Scientist: Which surface of the target does this nanobody cover? The target is a nucleotide kinase from Caudoviricetes, the tailed phages.

Target sequence: MDTKQFLEGQAKIEDERLQNLKESIIDTSIKLMNTPNIDFKNQSVYLNKLGEDIFILEHEYGKETEITIPDHYSGAVDVISFIEKNSEYSDFNACLIFNIIKYTTRLGRKDEEVKEISKIKNYYLRLKNHIVVGNSLG

Starting nanobody: QVKLEESGGGLVQAGGSLRLSCAASGSVDDLFPMGWFRQAPGKEREFVADIFMLSGYAYYADSVKGRFTIYRDNYKNTVYLQMNSLKPEDTAVYYCNAFAILLDENYWGQGTQVTVSS

Predicted structure:
């Protein structure tokens, strides 16, 4: 099953631009998940593509909302930080990619779309920093 | 590392047109988006337009919509700003900007002067 078929099995979305962005984000996320950790060039290509798509998504469909500071930035232990401390590098990356796909799939289905875009962006930024820092340390 | 080189500024009569160019060189593999800001004397730098280099989606400040067009040449890593129906209020130094998504860093050109006489 490809990404287009998967999304067609979800709720119908009339906005062709949003549908195309969702397909691109999910497809690129899967390519990144399947990219070997030592293949830094292709990881960078897919991180750039994914980042561009998410920034476009936020620009086009992100409404101004209150900025919510997640508890994990305040020093409190949260589920994602707990998983990070208790997982291998590639397993943690897969966890972040799963959440990007999950919240991207849900877009256009419910009234809480702006919160979902913020979550997609936050998971992407954490994934990007985790990969970029990992590559810098070598 | 990354150099942004602007060109195409100058003096033009109101109602005229100019085309700005910005060529990126150096370590350019992750410069998205690229675009333009401007700064008039005594004012803060303001957004004009940008383009996402992979998709080609372009975005404009309200003050320039319908008059300015941004477009790209990915082989040359160059962005162009076509400015039509220029007004005296468009007078400013125009700065090329590029954002490196992976590094979370902005790069700026040195600016090119655009002067629109009434």
């Amino acid at each position: 099953m490809d990404t287009k078929q998967f999304l067609e099995g979800q709720a119908k979305i009339e906005d062709e631009r949003l549908q195309n962005l969702k397909e691109s984000i999910i497809d690129t996320s899967i390519k990144l998940m399947n990219t070997p950790n030592i293949d830094f060039k292709n990881q960078s290509v897919y991180l750039n593509k994914l980042g561009e798509d998410i920034f476009i998504l936020e620009h086009e469909y992100g409404k101004e909302t209150e900025i919510t500071i997640p508890d994990h930035y305040s020093g409190a232990v949260d589920v994602i930080s707990f998983i990070e401390k208790n997982s291998e590098y590639s397993d943690f990356n897969a966890c972040l990619i799963f959440n990007i796909i999950k919240y991207t799939t849900r877009l256009g289905r419910k009234d809480e779309e702006v919160k979902e875009i913020s979550k997609i962006k936050n998971y992407y930024l954490r994934l990007k920093n985790h990969i970029v820092v990992g590559n810098s340390l070598g | 590392q990354v150099k942004l080189e602007e060109s195409g500024g100058g003096l033009v009569q109101a109602g005229g047109s100019l085309r700005l160019s910005c060529a990126a060189s150096g370590s350019v593999d992750d410069l998205f988006p690229m675009g333009w800001f401007r700064q008039a004397p005594g004012k803060e730098r303001e957004f004009v337009a940008d383009i996402f280099m992979l998709s080609g989606y372009a975005y404009y400040a309200d003050s320039v919509k319908g008059r300015f067009t941004i477009y790209r040449d990915n082989y040359k890593n160059t962005v162009y700003l076509q400015m039509n129906s220029l007004k005296p209020e468009d007078t400013a130094v125009y700065y090329c900007n590029a954002f490196a998504i992976l590094l979370d860093e902005n790069y700026w050109g040195q600016g090119t002067q655009v002067t629109v006489s009434s």

Colleague: Mostly a helical face from target S44 to E60, plus nearby Y124 and K128. The binder's CDR2 surrounds target E52, while CDR1 touches N48 and CDR3 reaches K128. Numbering is sequential along each chain, not by antibody convention. Structures and binding outcomes alike are computed predictions, not measurements.

Scientist: What is your verdict on I101M/L102F: a help, a hindrance, or neither?

Colleague: A predicted hindrance. In the parent, meaning the best design so far, binder I101 rests against target G51, F55 and Y124, and binder L102 against S44, L47, N48 and K128. The variant has no reliable placement, and neither replacement can be blamed alone.

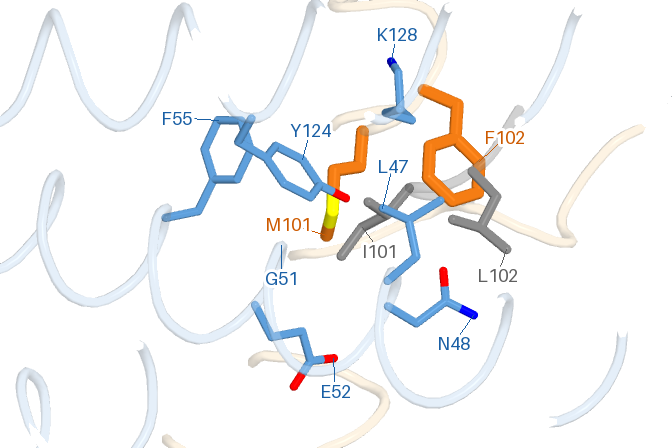
I101M/L102F near target N48, F55 and K128, with old side chains gray, new ones orange and target residues blue. Each close-up shows one of several predicted models, with close polar atoms joined by dashes; the text counts only contacts that most of the models share.

Scientist: Is M53G/I101L tolerated without loss of affinity?

Colleague: No, predicted affinity falls. The parent's M53 and I101 backbones hydrogen-bond to target E52 and K128 respectively, but the variant's binding mode is uncertain. Glycine might loosen CDR2, though this round cannot separate the replacements.

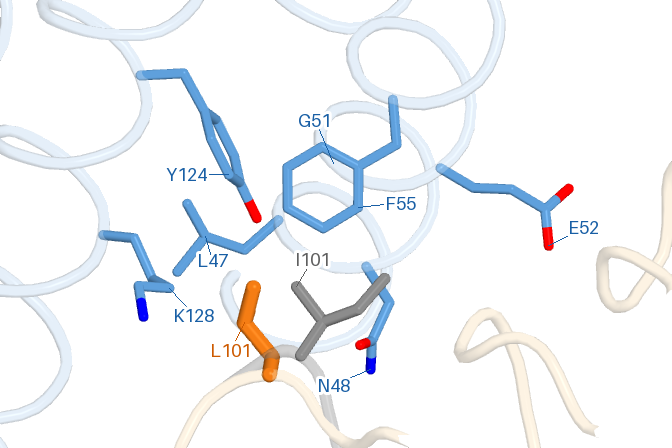
I101L laid onto the parent's pose, near target F55, Y124 and K128.

Scientist: Is M53S likely to reinforce the interaction?

Colleague: No, it is predicted to undermine it, leaving no dependable pose. Binder M53 bonds to target E52 through its backbone, which serine also has, so the contacts don't explain the loss.

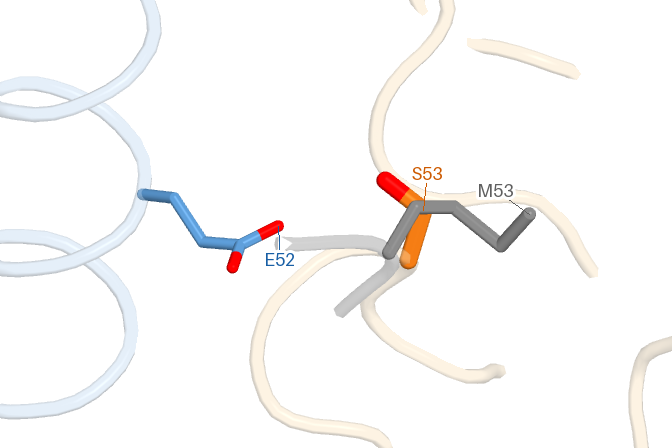
M53S beside target E52.

Scientist: Sort L54I/Y59K into a bin: stronger binder, weaker binder, or no change.

Colleague: Stronger, as modelled, and it becomes the parent. Binder I54 keeps leucine's contacts with target K49 and E52 and adds N48. Binder K59 still touches target H59 but releases E60, while binder Y57 picks up H59 packing and a hydrogen bond to E60. Elsewhere, binder D30 bonds to target N48, and binder F99 leaves target F55. Either replacement could be responsible.

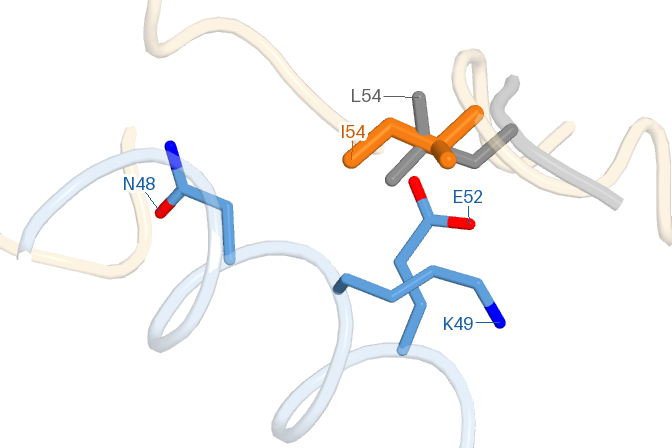
L54I beside target N48, K49 and E52.

Scientist: Does I101L alone help, hinder, or neither?

Colleague: It helps predicted binding and is carried forward. In this parent, I101 lies against target F55, with a backbone bond to K128. Leucine keeps both and adds packing against Y124 and K128, perhaps because it branches farther from the backbone. Binder L102 gains target V132, although binder D30 loses its bond to N48.

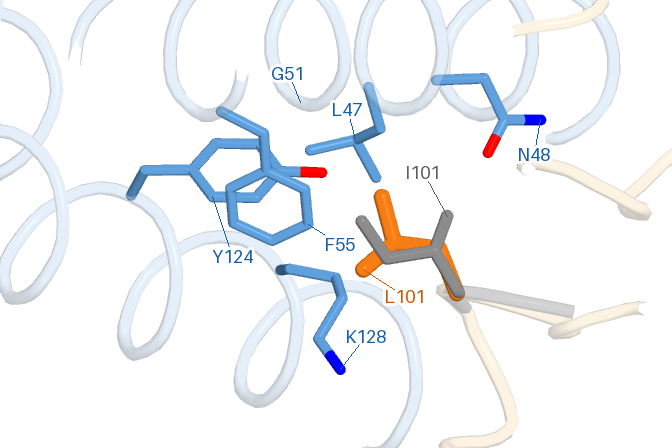
I101L among target F55, Y124 and K128.

Scientist: Does affinity survive I54M intact?

Colleague: No, computed affinity drops. Both side chains meet target N48, K49 and E52, and the backbone bond to E52 persists. The contacts offer no explanation, though flexible methionine may cost more to hold still.

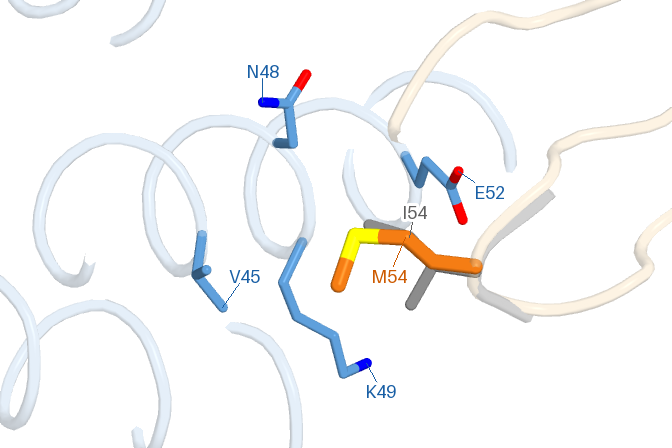
I54M near target V45, N48, K49 and E52.

Scientist: Would I54N reinforce the interaction?

Colleague: No, it is expected to undermine it severely, and no convincing pose emerges. Binder I54 probably leans on the carbon portions of target N48, K49 and E52, a job that polar asparagine suits poorly.

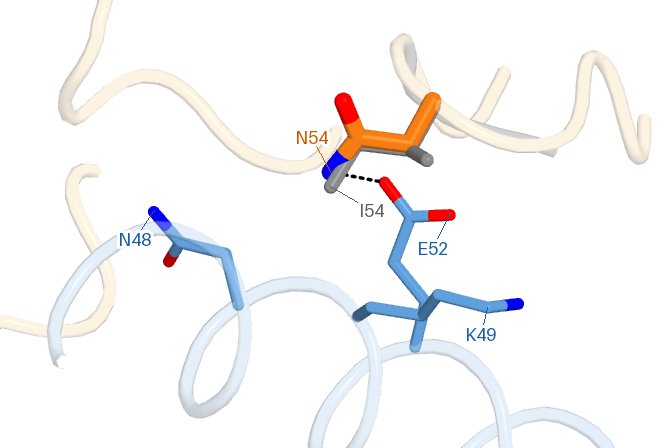
I54N beside target N48, K49 and E52.

Scientist: Where does Y57S fall: stronger, weaker, or unchanged?

Colleague: Far weaker in the prediction, with its placement unresolved. The parent's Y57 covers target I56, H59 and E60 and hydrogen-bonds to the latter two. Serine keeps a hydroxyl but presumably lacks the necessary reach and packing surface.

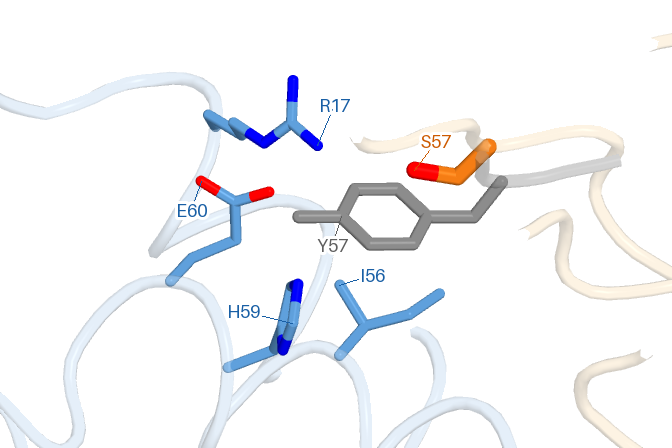
Y57S near target I56, H59 and E60.

Scientist: And your verdict on L102I?

Colleague: A hindrance to modelled binding. Binder L102 touches target S44, L47, N48, K128 and V132, whereas isoleucine retains only S44. The two are equal in size, so the branch position seems to matter.

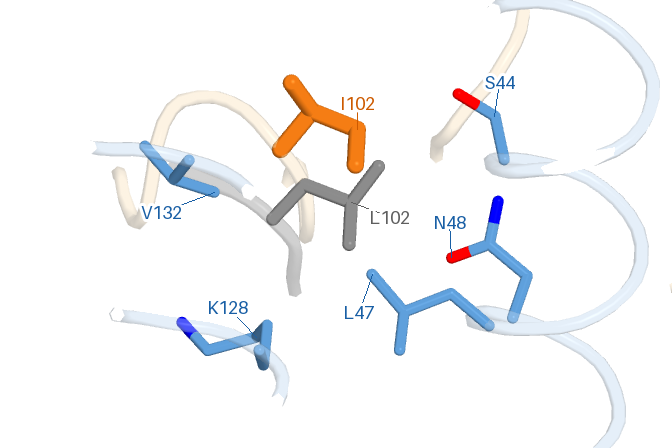
L102I among target S44, L47, N48, K128 and V132.

Scientist: Is Y57R/L101F tolerated?

Colleague: No, predicted affinity falls sharply, and the binder has no settled position. Arginine may not reproduce tyrosine's fit against target I56, H59 and E60, and phenylalanine may crowd leucine's site by target F55, Y124 and K128. Their effects cannot be separated.

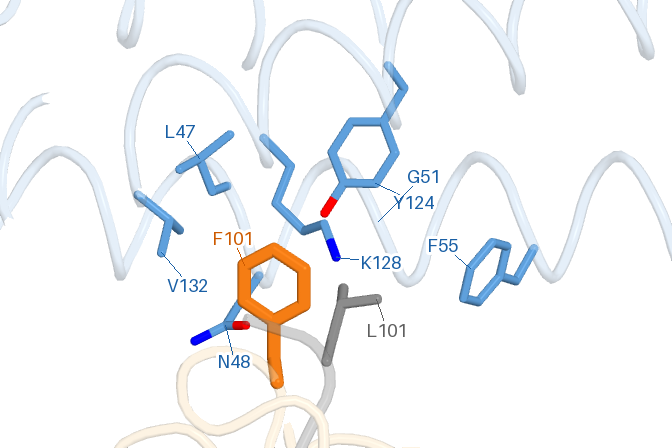
L101F laid onto the parent's pose, near target F55, Y124 and K128.

Scientist: Is the interaction likely to be strengthened by L102M?

Colleague: No, it is predicted to weaken greatly, with no trustworthy pose. Methionine is hydrophobic too, but its unbranched chain may not fill the space leucine occupies between target L47, K128 and V132.

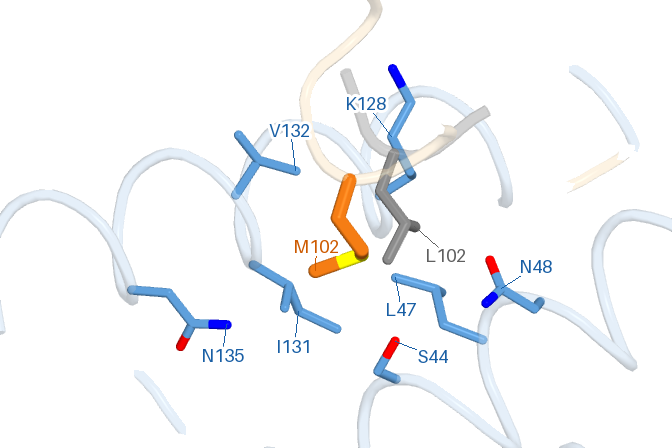
L102M near target S44, L47, K128 and V132.

Scientist: Which bin takes I54F?

Colleague: Weaker binder, by prediction. The ring retains isoleucine's contacts with target N48, K49 and E52 and even adds V45. Touching more is not necessarily fitting better, and compact isoleucine may suit this spot more closely.

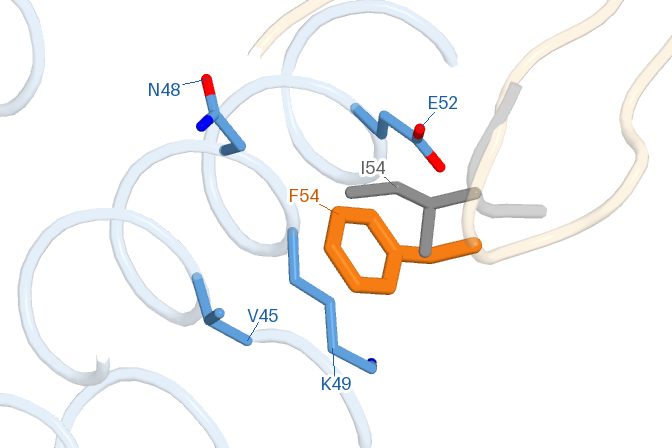
I54F beside target V45, N48, K49 and E52.

Scientist: Is L102F alone a help, a hindrance, or neither?

Colleague: A large predicted hindrance, leaving the docking uncertain. A rigid ring may be too bulky for leucine's niche by target L47 and K128. Together with isoleucine and methionine, it suggests that hydrophobicity alone is insufficient here.

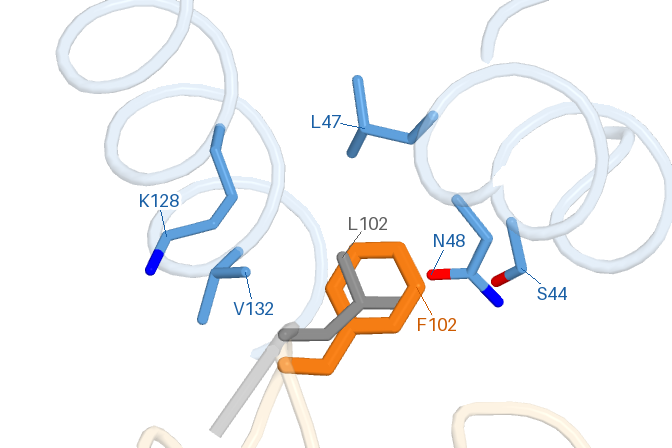
L102F among target S44, L47, N48, K128 and V132.

Scientist: Can the binder take F32Y without losing affinity?

Colleague: No, the expected loss is large, and no clear binding mode remains. Binder F32, in CDR1, sits against target N48, G51 and E52. Glycine lets a ring approach the helix closely, so an added hydroxyl may lack room or a bonding partner.

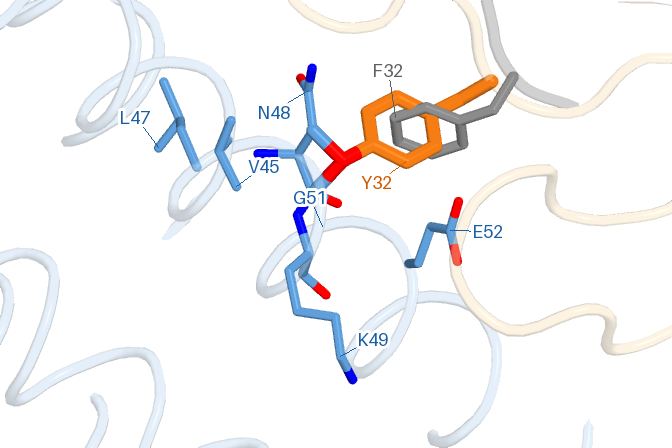
F32Y near target N48, G51 and E52.

Scientist: Is P33K likely to reinforce the interaction?

Colleague: Yes, greatly, according to the prediction, and this becomes the parent. Neither proline nor lysine at this CDR1 position touches the target steadily. Binder L101 actually loses its backbone bond to target K128, binder D104 its salt bridge to K128, and binder L102 its contact with V132. The contacts don't explain the gain; a change in loop conformation is one possibility.

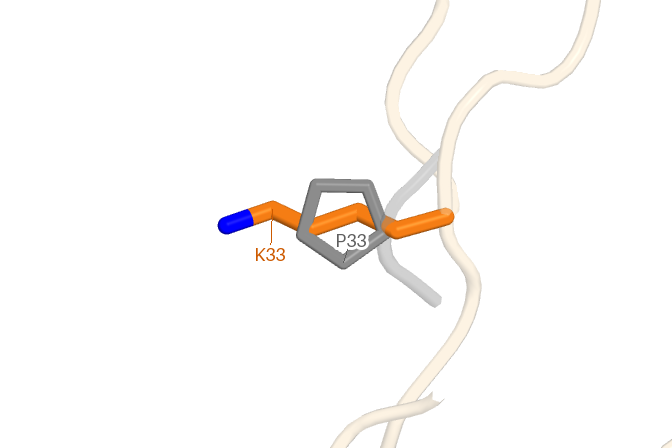
P33K, with no target residue close enough to be drawn.

Scientist: How would you sort F52Y: stronger, weaker, or no change?

Colleague: Essentially no predicted change, so the parent keeps F52. Tyrosine preserves the ring's packing against target E52 and I56 but loses F55, and its hydroxyl gains no bond to the target.

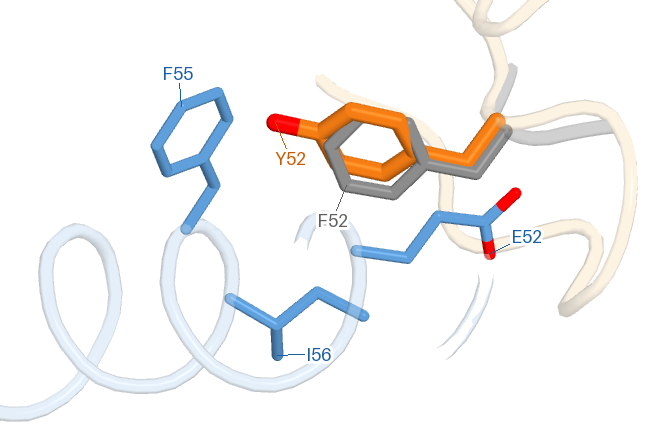
F52Y beside target E52, F55 and I56.

Scientist: What is the verdict on M53S in this parent?

Colleague: Neither help nor hindrance, as computed, and M53 stays. The backbone bond to target E52 survives with serine. Since this replacement hurts the starting design, its effect appears to depend on the surrounding sequence.

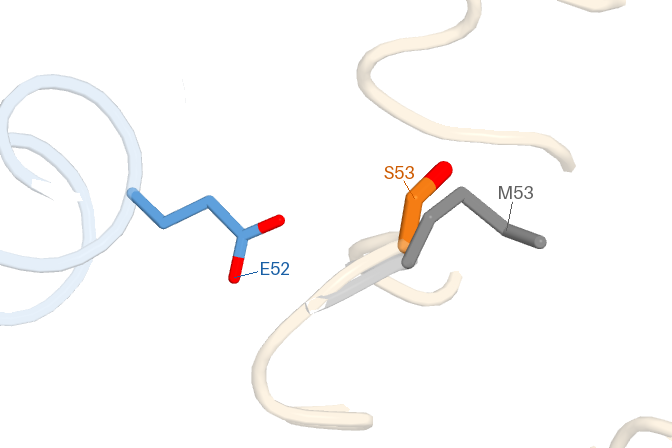
M53S next to target E52.

Scientist: Is Y57N tolerated with affinity intact?

Colleague: No, much of the predicted affinity goes. Asparagine still touches target I56 but loses H59 and E60, including the E60 hydrogen bond. Binder L101 also trades packing against target K128 for a backbone bond. Like serine, asparagine is probably too short to stand in for tyrosine.

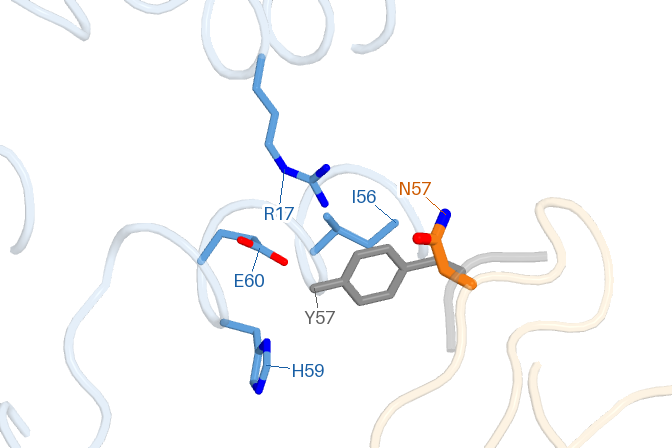
Y57N near target I56, H59 and E60.

Scientist: Which design comes out best overall?

Colleague: The one carrying P33K/L54I/Y59K/I101L. It is predicted to bind far better than the start, with a confidently modelled interface.

Final sequence: QVKLEESGGGLVQAGGSLRLSCAASGSVDDLFKMGWFRQAPGKEREFVADIFMISGYAKYADSVKGRFTIYRDNYKNTVYLQMNSLKPEDTAVYYCNAFALLLDENYWGQGTQVTVSS

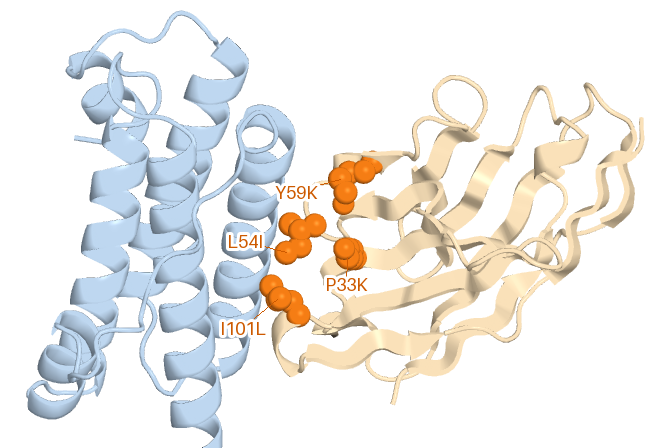
The whole final complex, with the target pale blue, the binder pale orange and side chains that differ from the start as orange spheres.

Scientist: So what does this target want from a binder?

Colleague: The predictions favor a CDR2 that holds target E52 through the backbones of binder residues 53 to 55 and the S55 hydroxyl. Around that they favor binder rings: F32 against target G51, phenylalanine or tyrosine at 52 against I56, and Y57 spanning I56, H59 and E60. Branched aliphatic side chains complete the fit, with binder I54 by target K49, L101 by Y124, and L102 between L47 and K128. Lysine is strongly preferred to proline at binder position 33, while binder K59, against target H59, is supported only together with I54.

The predictions argue against a hydroxyl on binder F32, short polar residues at 54 or 57, methionine or phenylalanine at 54 or 102, and even isoleucine in place of L102.